# Design review of a nanobody against a Bacillales DUF551 domain-containing protein

Target, a DUF551 domain-containing protein from Bacillales: MERLTDEVQTGVFATLKNHKSESGEFSKYEAFYNYSFAVTRLKQFEDAVAPHPIDEWHEDIGDVLWWLFPIQEPPYCGSPLDSNWPNFHTHWTPLIIPGEPDFQNSKEV

Starting nanobody, numbered sequentially along the chain: QVQLVESGGGLVQAGGSLRLSCAASGSIFKDNPSGWYRQAPGKQRELVAAINRGDELYYADSVKGRFTLSRDNAKNTVYLQMNSLKPEDTAVYYCNVFVKKRYWGQGTQVTVSS

Computed backbone of the complex, before any changes:
Amino acid sequence: MERLTDEVQTGVFATLKNHKSESGEFSKYEAFYNYSFAVTRLKQFEDAVAPHPIDEWHEDIGDVLWWLFPIQEPPYCGSPLDSNWPNFHTHWTPLIIPGEPDFQNSKEV
Amino acid sequence: QVQLVESGGGLVQAGGSLRLSCAASGSIFKDNPSGWYRQAPGKQRELVAAINRGDELYYADSVKGRFTLSRDNAKNTVYLQMNSLKPEDTAVYYCNVFVKKRYWGQGTQVTVSS
């Protein structure tokens, strides 16, 4: 998931990346756009951590994180198609894949 | 689709035994995760016993040493042998199988009297 926040120069607070005002003020349309964008990303995060019952899983979903509640051990990553999937978990969450790291090779072309 | 039919439930006195059966309409248990859950009145459905695709068996702590899950691929049937039954084992027992998704049977009532 792409990072939405950045630090302000002097503050304890965050701001939306690439959405800064020179005056420190936003128009009504800019404020609404920023709010809507932030809420949309927050919803994606909330959905990704919400546990789903095992009956909602099907093969088109693919690999996920499997949880036994109450949580006392790490999740199993995979699917019921794996020979070693334990078949005792109660819920699952989507597998969140990080963005590629920003690596710069010191070599230039 | 997948149809599962449980049988073998009933009324039994504490300390008794029952064997539950789950028959499938096709050869679906051989390579597919399956098992047994139970639900007592006012409680959530809970895992009792399970077998994964690699034939590893899992039992809930409350039934270990008393219950045995087995599979007969020739009969397309999964069994739950329940020994040393306690009143706390009273519940509706459901079998299930994972093919492309989980399928449930209709359930069979087990009642253990003291």
């Amino acid at each position: 998931m792409e990072r939405l926040t950045d630090e302000v120069q002097t503050g304890v607070f965050a701001t939306l990346k690439n959405h800064k005002s020179e005056s420190g003020e936003f128009s009504k349309y800019e404020a609404f756009y920023n709010y809507s964008f932030a809420v949309t990303r927050l919803k994606q995060f909330e959905d990704a951590v919400a546990p789903h019952p095992i009956d909602e899983w099907h093969e088109d979903i693919g690999d996920v994180l499997w949880w036994l509640f109450p949580i006392q051990e790490p999740p199993y990553c995979g699917s019921p198609l794996d020979s070693n999937w334990p078949n005792f978990h109660t819920h699952w969450t989507p597998l969140i894949i990080p963005g590629e790291p920003d690596f710069q090779n010191s070599k230039e072309v | 689709q997948v149809q599962l039919v449980e049988s073998g439930g009933g009324l039994v006195q504490a300390g008794g035994s029952l064997r539950l059966s789950c028959a499938a309409s096709g050869s679906i248990f051989k390579d597919n995760p399956s098992g047994w859950y139970r639900q007592a009145p006012g409680k959530q459905r809970e895992l009792v016993a399970a077998i994964n695709r690699g034939d590893e068996l899992y039992y809930a702590d409350s039934v270990k040493g008393r219950f045995t899950l087995s599979r007969d691929n020739a009969k397309n049937t999964v069994y739950l042998q329940m020994n040393s039954l306690k009143p706390e084992d009273t519940a509706v027992y459901y079998c299930n199988v994972f093919v492309k998704k989980r399928y449930w049977g209709q359930g069979t009532q087990v009642t253990v009297s003291s």

All structures and binding effects here were predicted rather than measured, and they could be mistaken.

## CDR3 and the contact with target F88

Trial 1 made the binder substitutions K101->R and R102->Q, and the predicted verdict was destabilizing for binding. In the starting design, these CDR3 residues lay against target H58 and I54, respectively. The variant could not be placed on the target with confidence, so its contacts were unknown and neither substitution could be singled out. The starting design remained the parent, the running best on which each trial was built.

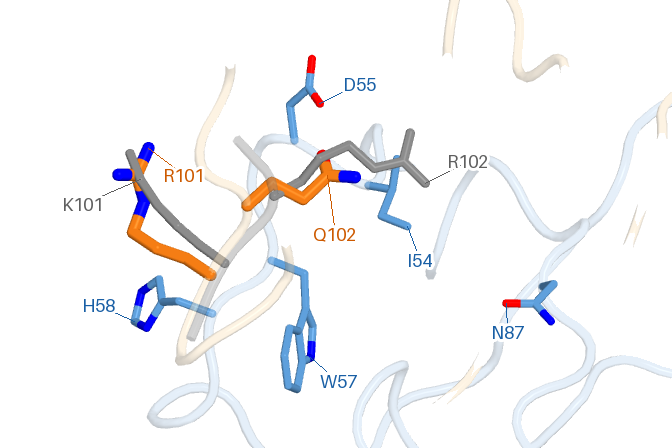
Binder K101->R and R102->Q near target I54, D55 and H58, with old side chains in gray, new ones in orange and target residues in blue. Only one of the repeated predictions is pictured each time, with dashes for its possible hydrogen bonds; the text goes by what most predictions agree on, which may be fewer bonds.

Trial 2 modeled Y58->W in the binder's CDR2, and it appeared to leave binding about the same. Both side chains rested against target F88. The larger ring found no additional partner, which suggested that extra aromatic surface had little to offer there. The parent kept Y58.

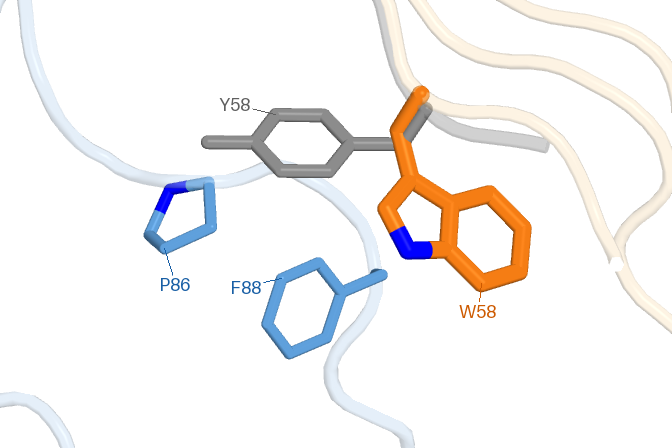
Binder Y58->W beside target P86 and F88.

In trial 3, predicted affinity after F98->K and K101->R was greatly reduced. Binder F98 had sat among target I54, W57, P80 and W85, while binder K101 touched target H58. No reliable pose emerged, and the pair was dropped. Burying a charged lysine in that hydrophobic patch was a plausible cost, although the trial did not separate it from the change at 101.

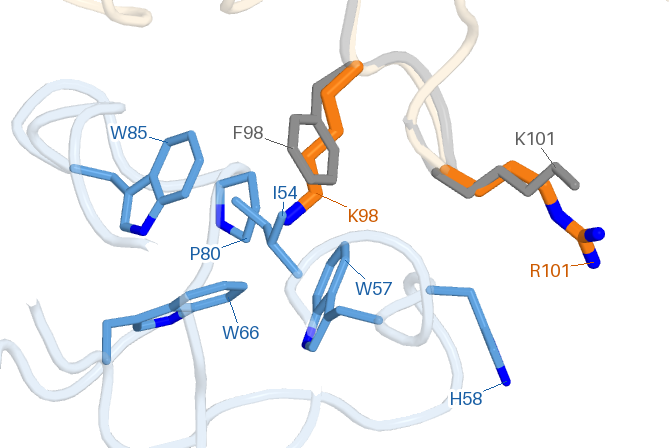
Binder F98->K and K101->R, laid onto the parent's pose, with target I54, W57, H58, P80 and W85.

## CDR1, CDR2 and the target loop from P80 to F88

Trial 4 changed R53->V in CDR2, with a computed verdict of strongly destabilizing. The arginine had lain along target L81, D82 and S83, whereas the valine variant had no dependable placement and was discarded. A branched, nonpolar side chain may have been a poor match for this partly polar stretch of loop, or it may have altered the shape of CDR2.

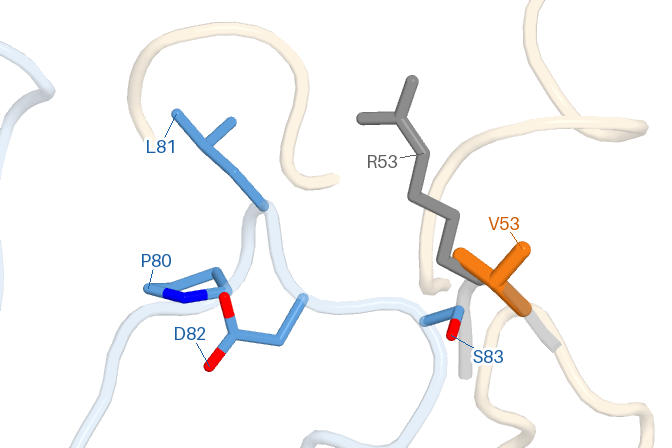
Binder R53->V beside target L81, D82 and S83.

What was modeled in trial 5 was R53->H with K100->N, and it appeared to impair binding severely. The pair replaced both the arginine along target L81 to S83 and a CDR3 lysine that met target E59 through packing, a salt bridge and a backbone hydrogen bond. Histidine lacks arginine's reach, and asparagine cannot form a salt bridge. With no trustworthy pose, either remained a possible cause, and neither was kept.

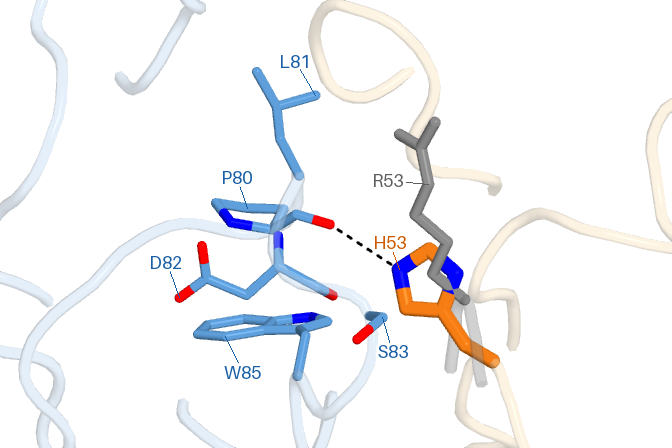
Binder R53->H with target P80, L81, D82, S83 and W85.

Predicted affinity after S34->V and I51->E, in trial 6, fell sharply. Both binder positions had hydrogen-bonded to target N87 through their backbones, so the old contacts did not directly explain a side-chain effect. The variant could not be positioned reliably and was set aside. Added bulk at 34 or a charge at 51 might have shifted the backbone that held target N87.

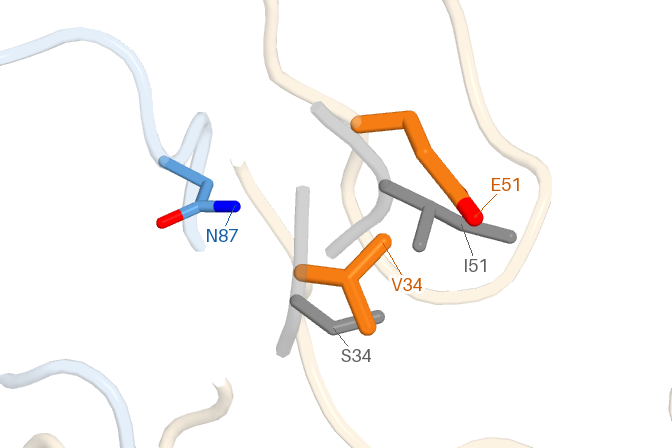
Binder S34->V and I51->E with target N87.

Trial 7 combined P33->S and Y58->K, and the prediction was strongly destabilizing for binding. Binder P33 had nestled against target W85 and N87, and binder Y58 against target F88. Each substitution exchanged a ring for a more polar, flexible residue, which plausibly weakened packing on the target's aromatic side chains. The new pose was too uncertain to show which mattered, and the parent stood.

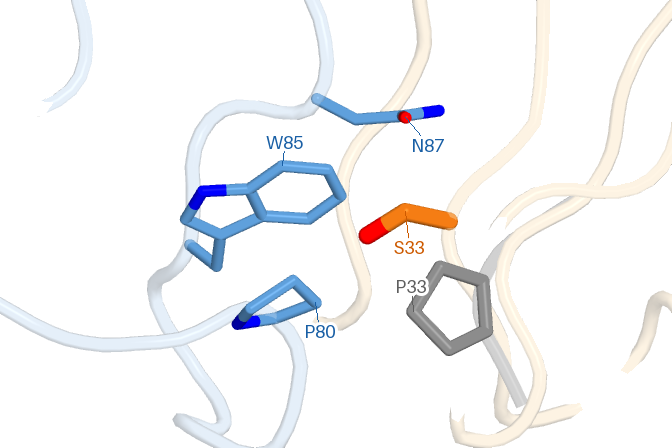
Binder P33->S near target P80, W85 and N87.

## The hydrophobic patch around target I54 and W85

Trial 8 modeled R53->S with R102->F, and binding appeared essentially unaffected. Binder S53 traded the arginine's packing for a hydrogen bond to the backbone of target S83, while binder F102 reached beyond target I54 to P80 and W85. In the binder framework, Y37 gained contact with target I54 and R45 formed a salt bridge with target D55. However, binder F98 gave up target I54 and W85 while picking up L81, and binder G54 lost its backbone bond to target S83. The phenylalanines may have competed for the same patch, with gains and losses cancelling. Neither substitution was carried forward.

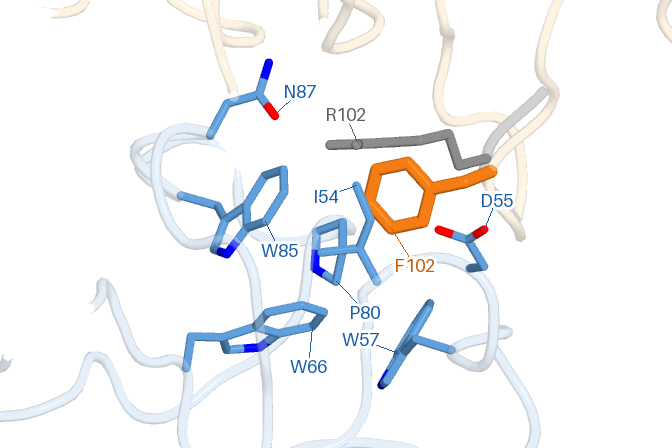
Binder R102->F with target I54, D55, P80 and W85.

In trial 9, computed affinity after F98->M was about unchanged. Methionine kept target W57 and P80 but let go of I54 and W85. Meanwhile, binder Y37 came against target I54 and binder R102 hydrogen-bonded to target N87. A flexible hydrophobic residue thus seemed tolerable at 98, perhaps because its neighbors compensated. The parent retained F98.

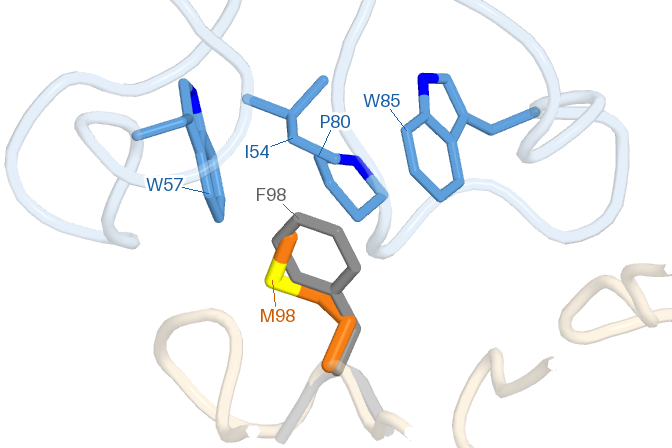
Binder F98->M among target I54, W57, P80 and W85.

## CDR2 against target S83 to F88

Trial 10 introduced N52->H and G54->K, and the modeled verdict was strongly destabilizing. Binder N52 had hydrogen-bonded to the backbone of target W85 and touched P86, while binder G54 made a backbone-to-backbone bond with target S83. Such a close approach probably left little room for larger residues. The variant had no credible pose to confirm this for either position, and it was dropped.

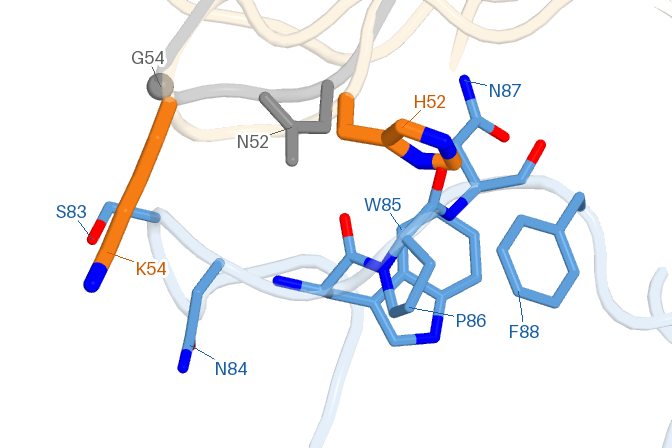
Binder N52->H and G54->K, laid onto the parent's pose, along target S83 to F88.

The substitution modeled in trial 11 was I51->S, and it seemed to make little difference to binding. Serine preserved the backbone hydrogen bond to target N87, although binder R53 lost its contact with target D82. This fitted a position that engaged the target through its main chain and could accept a small, uncharged replacement. The parent kept I51.

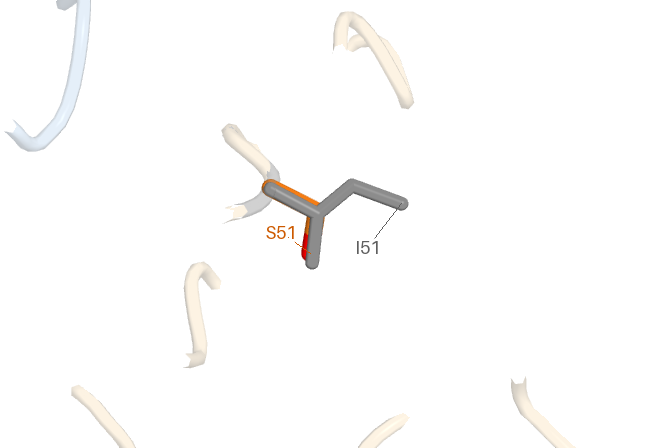
Binder I51->S, with no target residue close enough to be drawn.

Predicted affinity after Y58->H and V99->Q, in trial 12, improved. Binder H58 lay against target F88 as the tyrosine had. In CDR3, V99 had only grazed target L81, and Q99 made no persistent contact with the target. Binder K100 also lost its salt bridge to target E59, so the contacts did not explain the gain, and neither substitution could be credited alone. Both were carried forward in the new parent.

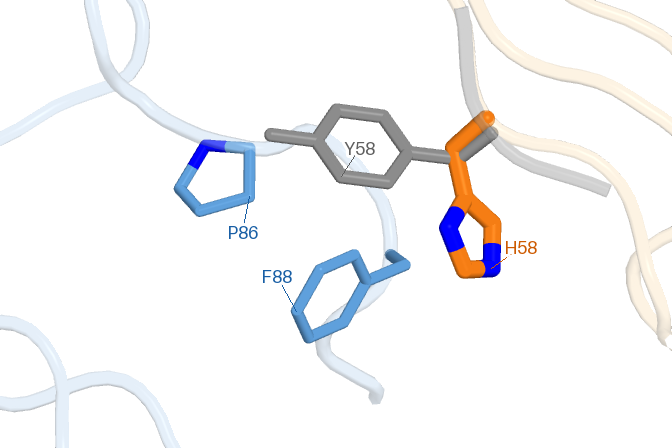
Binder Y58->H beside target P86 and F88.

## CDR3 against target I54 to E59

Trial 13 paired F98->W with K100->T, and the computed verdict was destabilizing for binding. Binder W98 kept target I54, W57, P80 and W85 and added a hydrogen bond to target N87. Binder T100 preserved the packing and backbone bond with target E59. Elsewhere, binder N52 lost a hydrogen bond that this parent made to the backbone of target S83. That loss may have reflected a poorer fit of CDR2, but the contacts at the substituted positions gave no reason for the decline. The variant was not adopted.

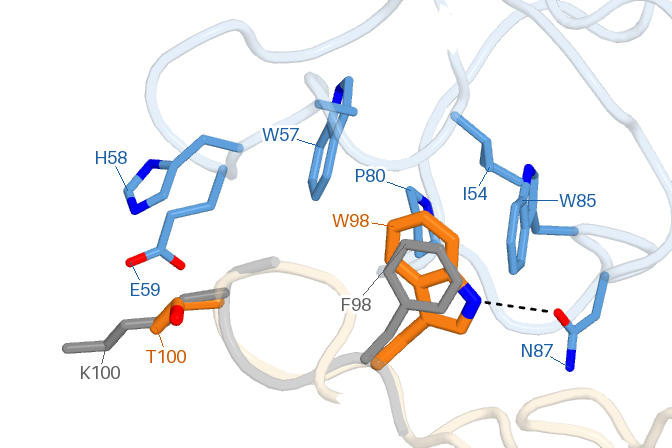
Binder F98->W and K100->T with target I54, W57, E59, P80, W85 and N87.

Trial 14 modeled F98->W with K101->R, which appeared to leave binding much as it was. Tryptophan covered the same hydrophobic target residues as phenylalanine, and arginine touched target H58 as lysine had. The only addition was packing between binder N52 and target W85. The nearly unchanged contacts matched the outcome, and the parent stayed in place.

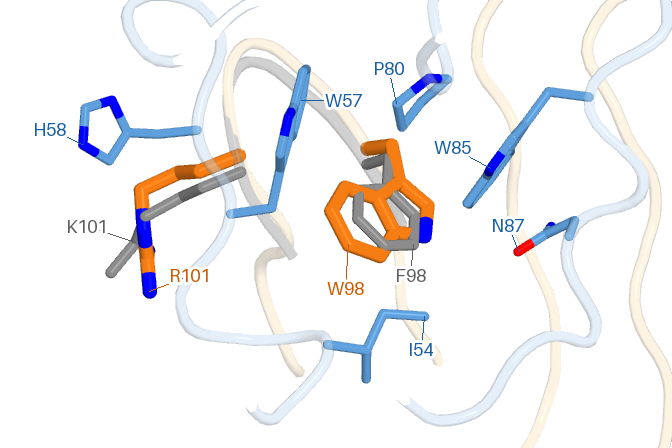
Binder F98->W and K101->R with target I54, W57, H58, P80 and W85.

In trial 15, predicted affinity rose after K100->T and R102->I. Binder T100 again kept the packing and backbone bond with target E59. In this parent, R102 had touched target I54 and formed a salt bridge with target D55, whereas I102 packed against both. Binder R45 took over the salt bridge to D55, and binder Y37 and W104 closed in on target I54, while binder R53 lost target D82. A compact hydrophobic residue at 102 may have let the framework approach the target helix, though this trial alone did not isolate it. The variant became the parent.

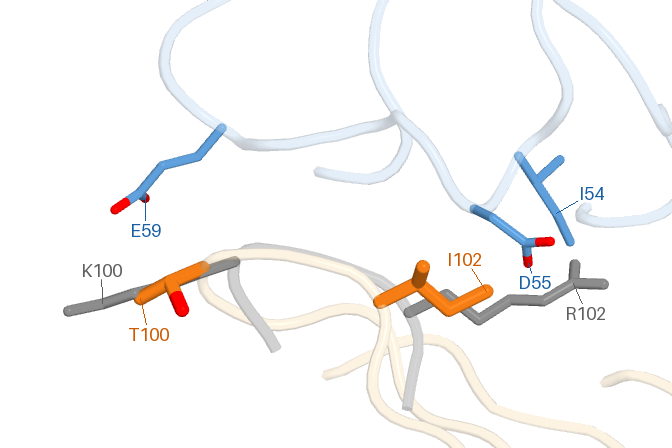
Binder K100->T and R102->I beside target I54, D55 and E59.

## Binder positions around target W85

Trial 16 made the substitutions N52->M and I102->K, and the predicted verdict was strongly destabilizing. Binder N52 had hydrogen-bonded to the backbones of target S83 and W85 and rested against W85, while binder I102 covered target I54 and D55. Methionine could not reproduce those bonds, and lysine would have put a charge beside the hydrophobic I54. No well-defined pose emerged, and the pair was rejected.

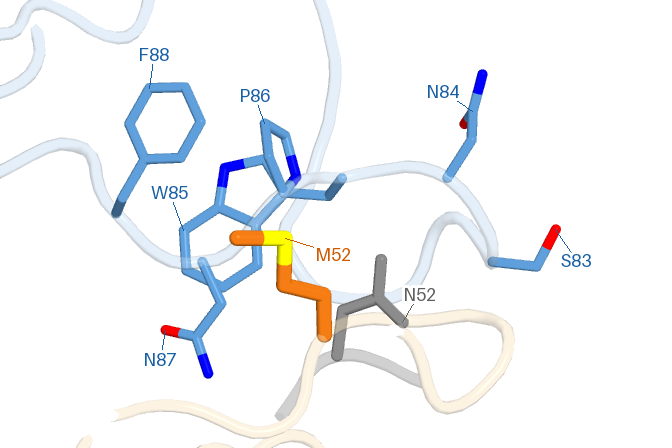
Binder N52->M, laid onto the parent's pose, along target S83 to F88.

Trial 17 modeled N52->L alone, and it appeared to impair binding severely. Leucine is close to asparagine in size but has no amide to bond with the backbones of target S83 and W85. The variant's placement was uncertain, yet this single substitution pointed to a need for precise hydrogen bonding at 52, consistent with the histidine and methionine variants. The parent kept N52.

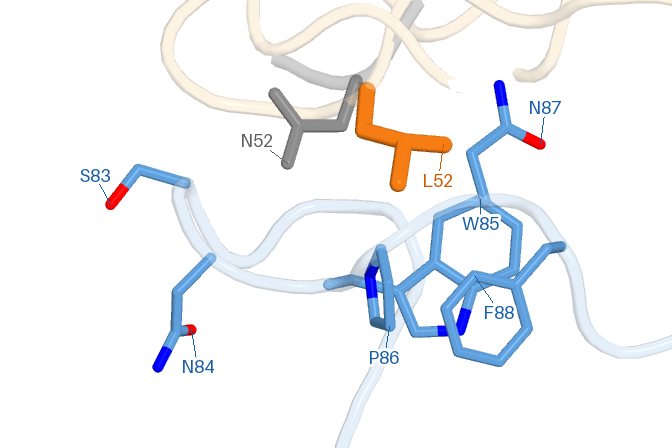
Binder N52->L, laid onto the parent's pose, near target S83, W85 and P86.

Predicted affinity after F98->W alone, in trial 18, improved, and the substitution was kept. Tryptophan retained target I54, W57, P80 and W85, extended to W66 and hydrogen-bonded to N87. Binder W104 stopped packing against target D55 but still hydrogen-bonded to it. The indole probably suited this site by offering both a larger hydrophobic face and a hydrogen-bond donor. Context mattered, however: the variant in trial 13 differed from this one only in having R102, which showed that isoleucine was the favored partner for W98 and T100.

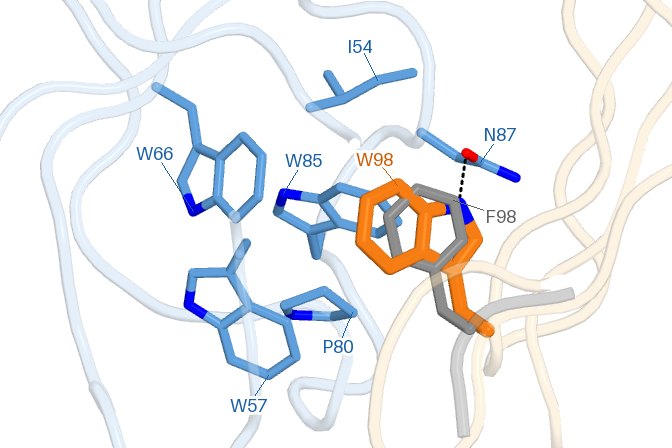
Binder F98->W among target I54, W57, W66, P80, W85 and N87.

## The whole interface

The best design came from trial 18 and carried Y58->H, F98->W, V99->Q, K100->T and R102->I. It was predicted to bind far better than the starting nanobody, and its interface was modeled with confidence.

Final sequence: QVQLVESGGGLVQAGGSLRLSCAASGSIFKDNPSGWYRQAPGKQRELVAAINRGDELHYADSVKGRFTLSRDNAKNTVYLQMNSLKPEDTAVYYCNVWQTKIYWGQGTQVTVSS

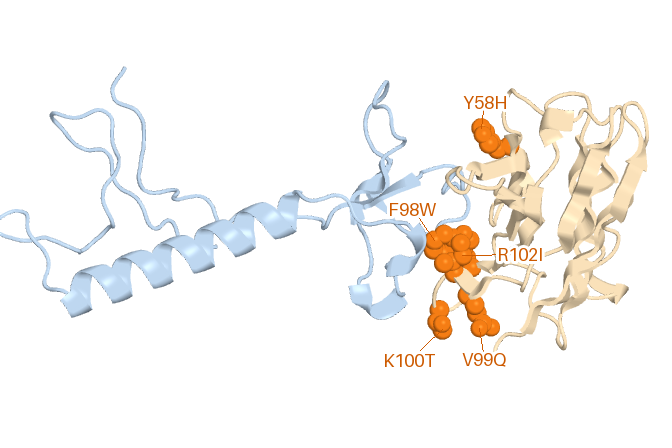
The final complex, with the target in pale blue, the binder in pale orange and the side chains that differ from the start as orange spheres.

The predictions favored a large hydrophobic residue at binder 98, facing target I54, W57, W66, P80 and W85. Tryptophan did best when accompanied by isoleucine at 102, with framework Y37 against target I54 and framework R45 and W104 engaging target D55. Binder 100 held target E59 through its backbone and needed no positive charge, while binder K101 lay against target H58. At binder 58, tyrosine, tryptophan and histidine each supplied a ring for target F88.

Along the target loop, the predictions favored preserving the hydrogen bonds from binder N52 to the backbones of target S83 and W85, from binder G54 to target S83, and from the backbones of binder S34 and I51 to target N87. They also supported keeping binder P33 against target W85 and arginine at 53, although serine at 53 was tolerated in one pair. The clearest things to avoid were leucine at 52 and valine at 53. Evidence from paired substitutions alone also argued against charges at binder 51, 54, 58 and 98, and against serine at 33 or valine at 34.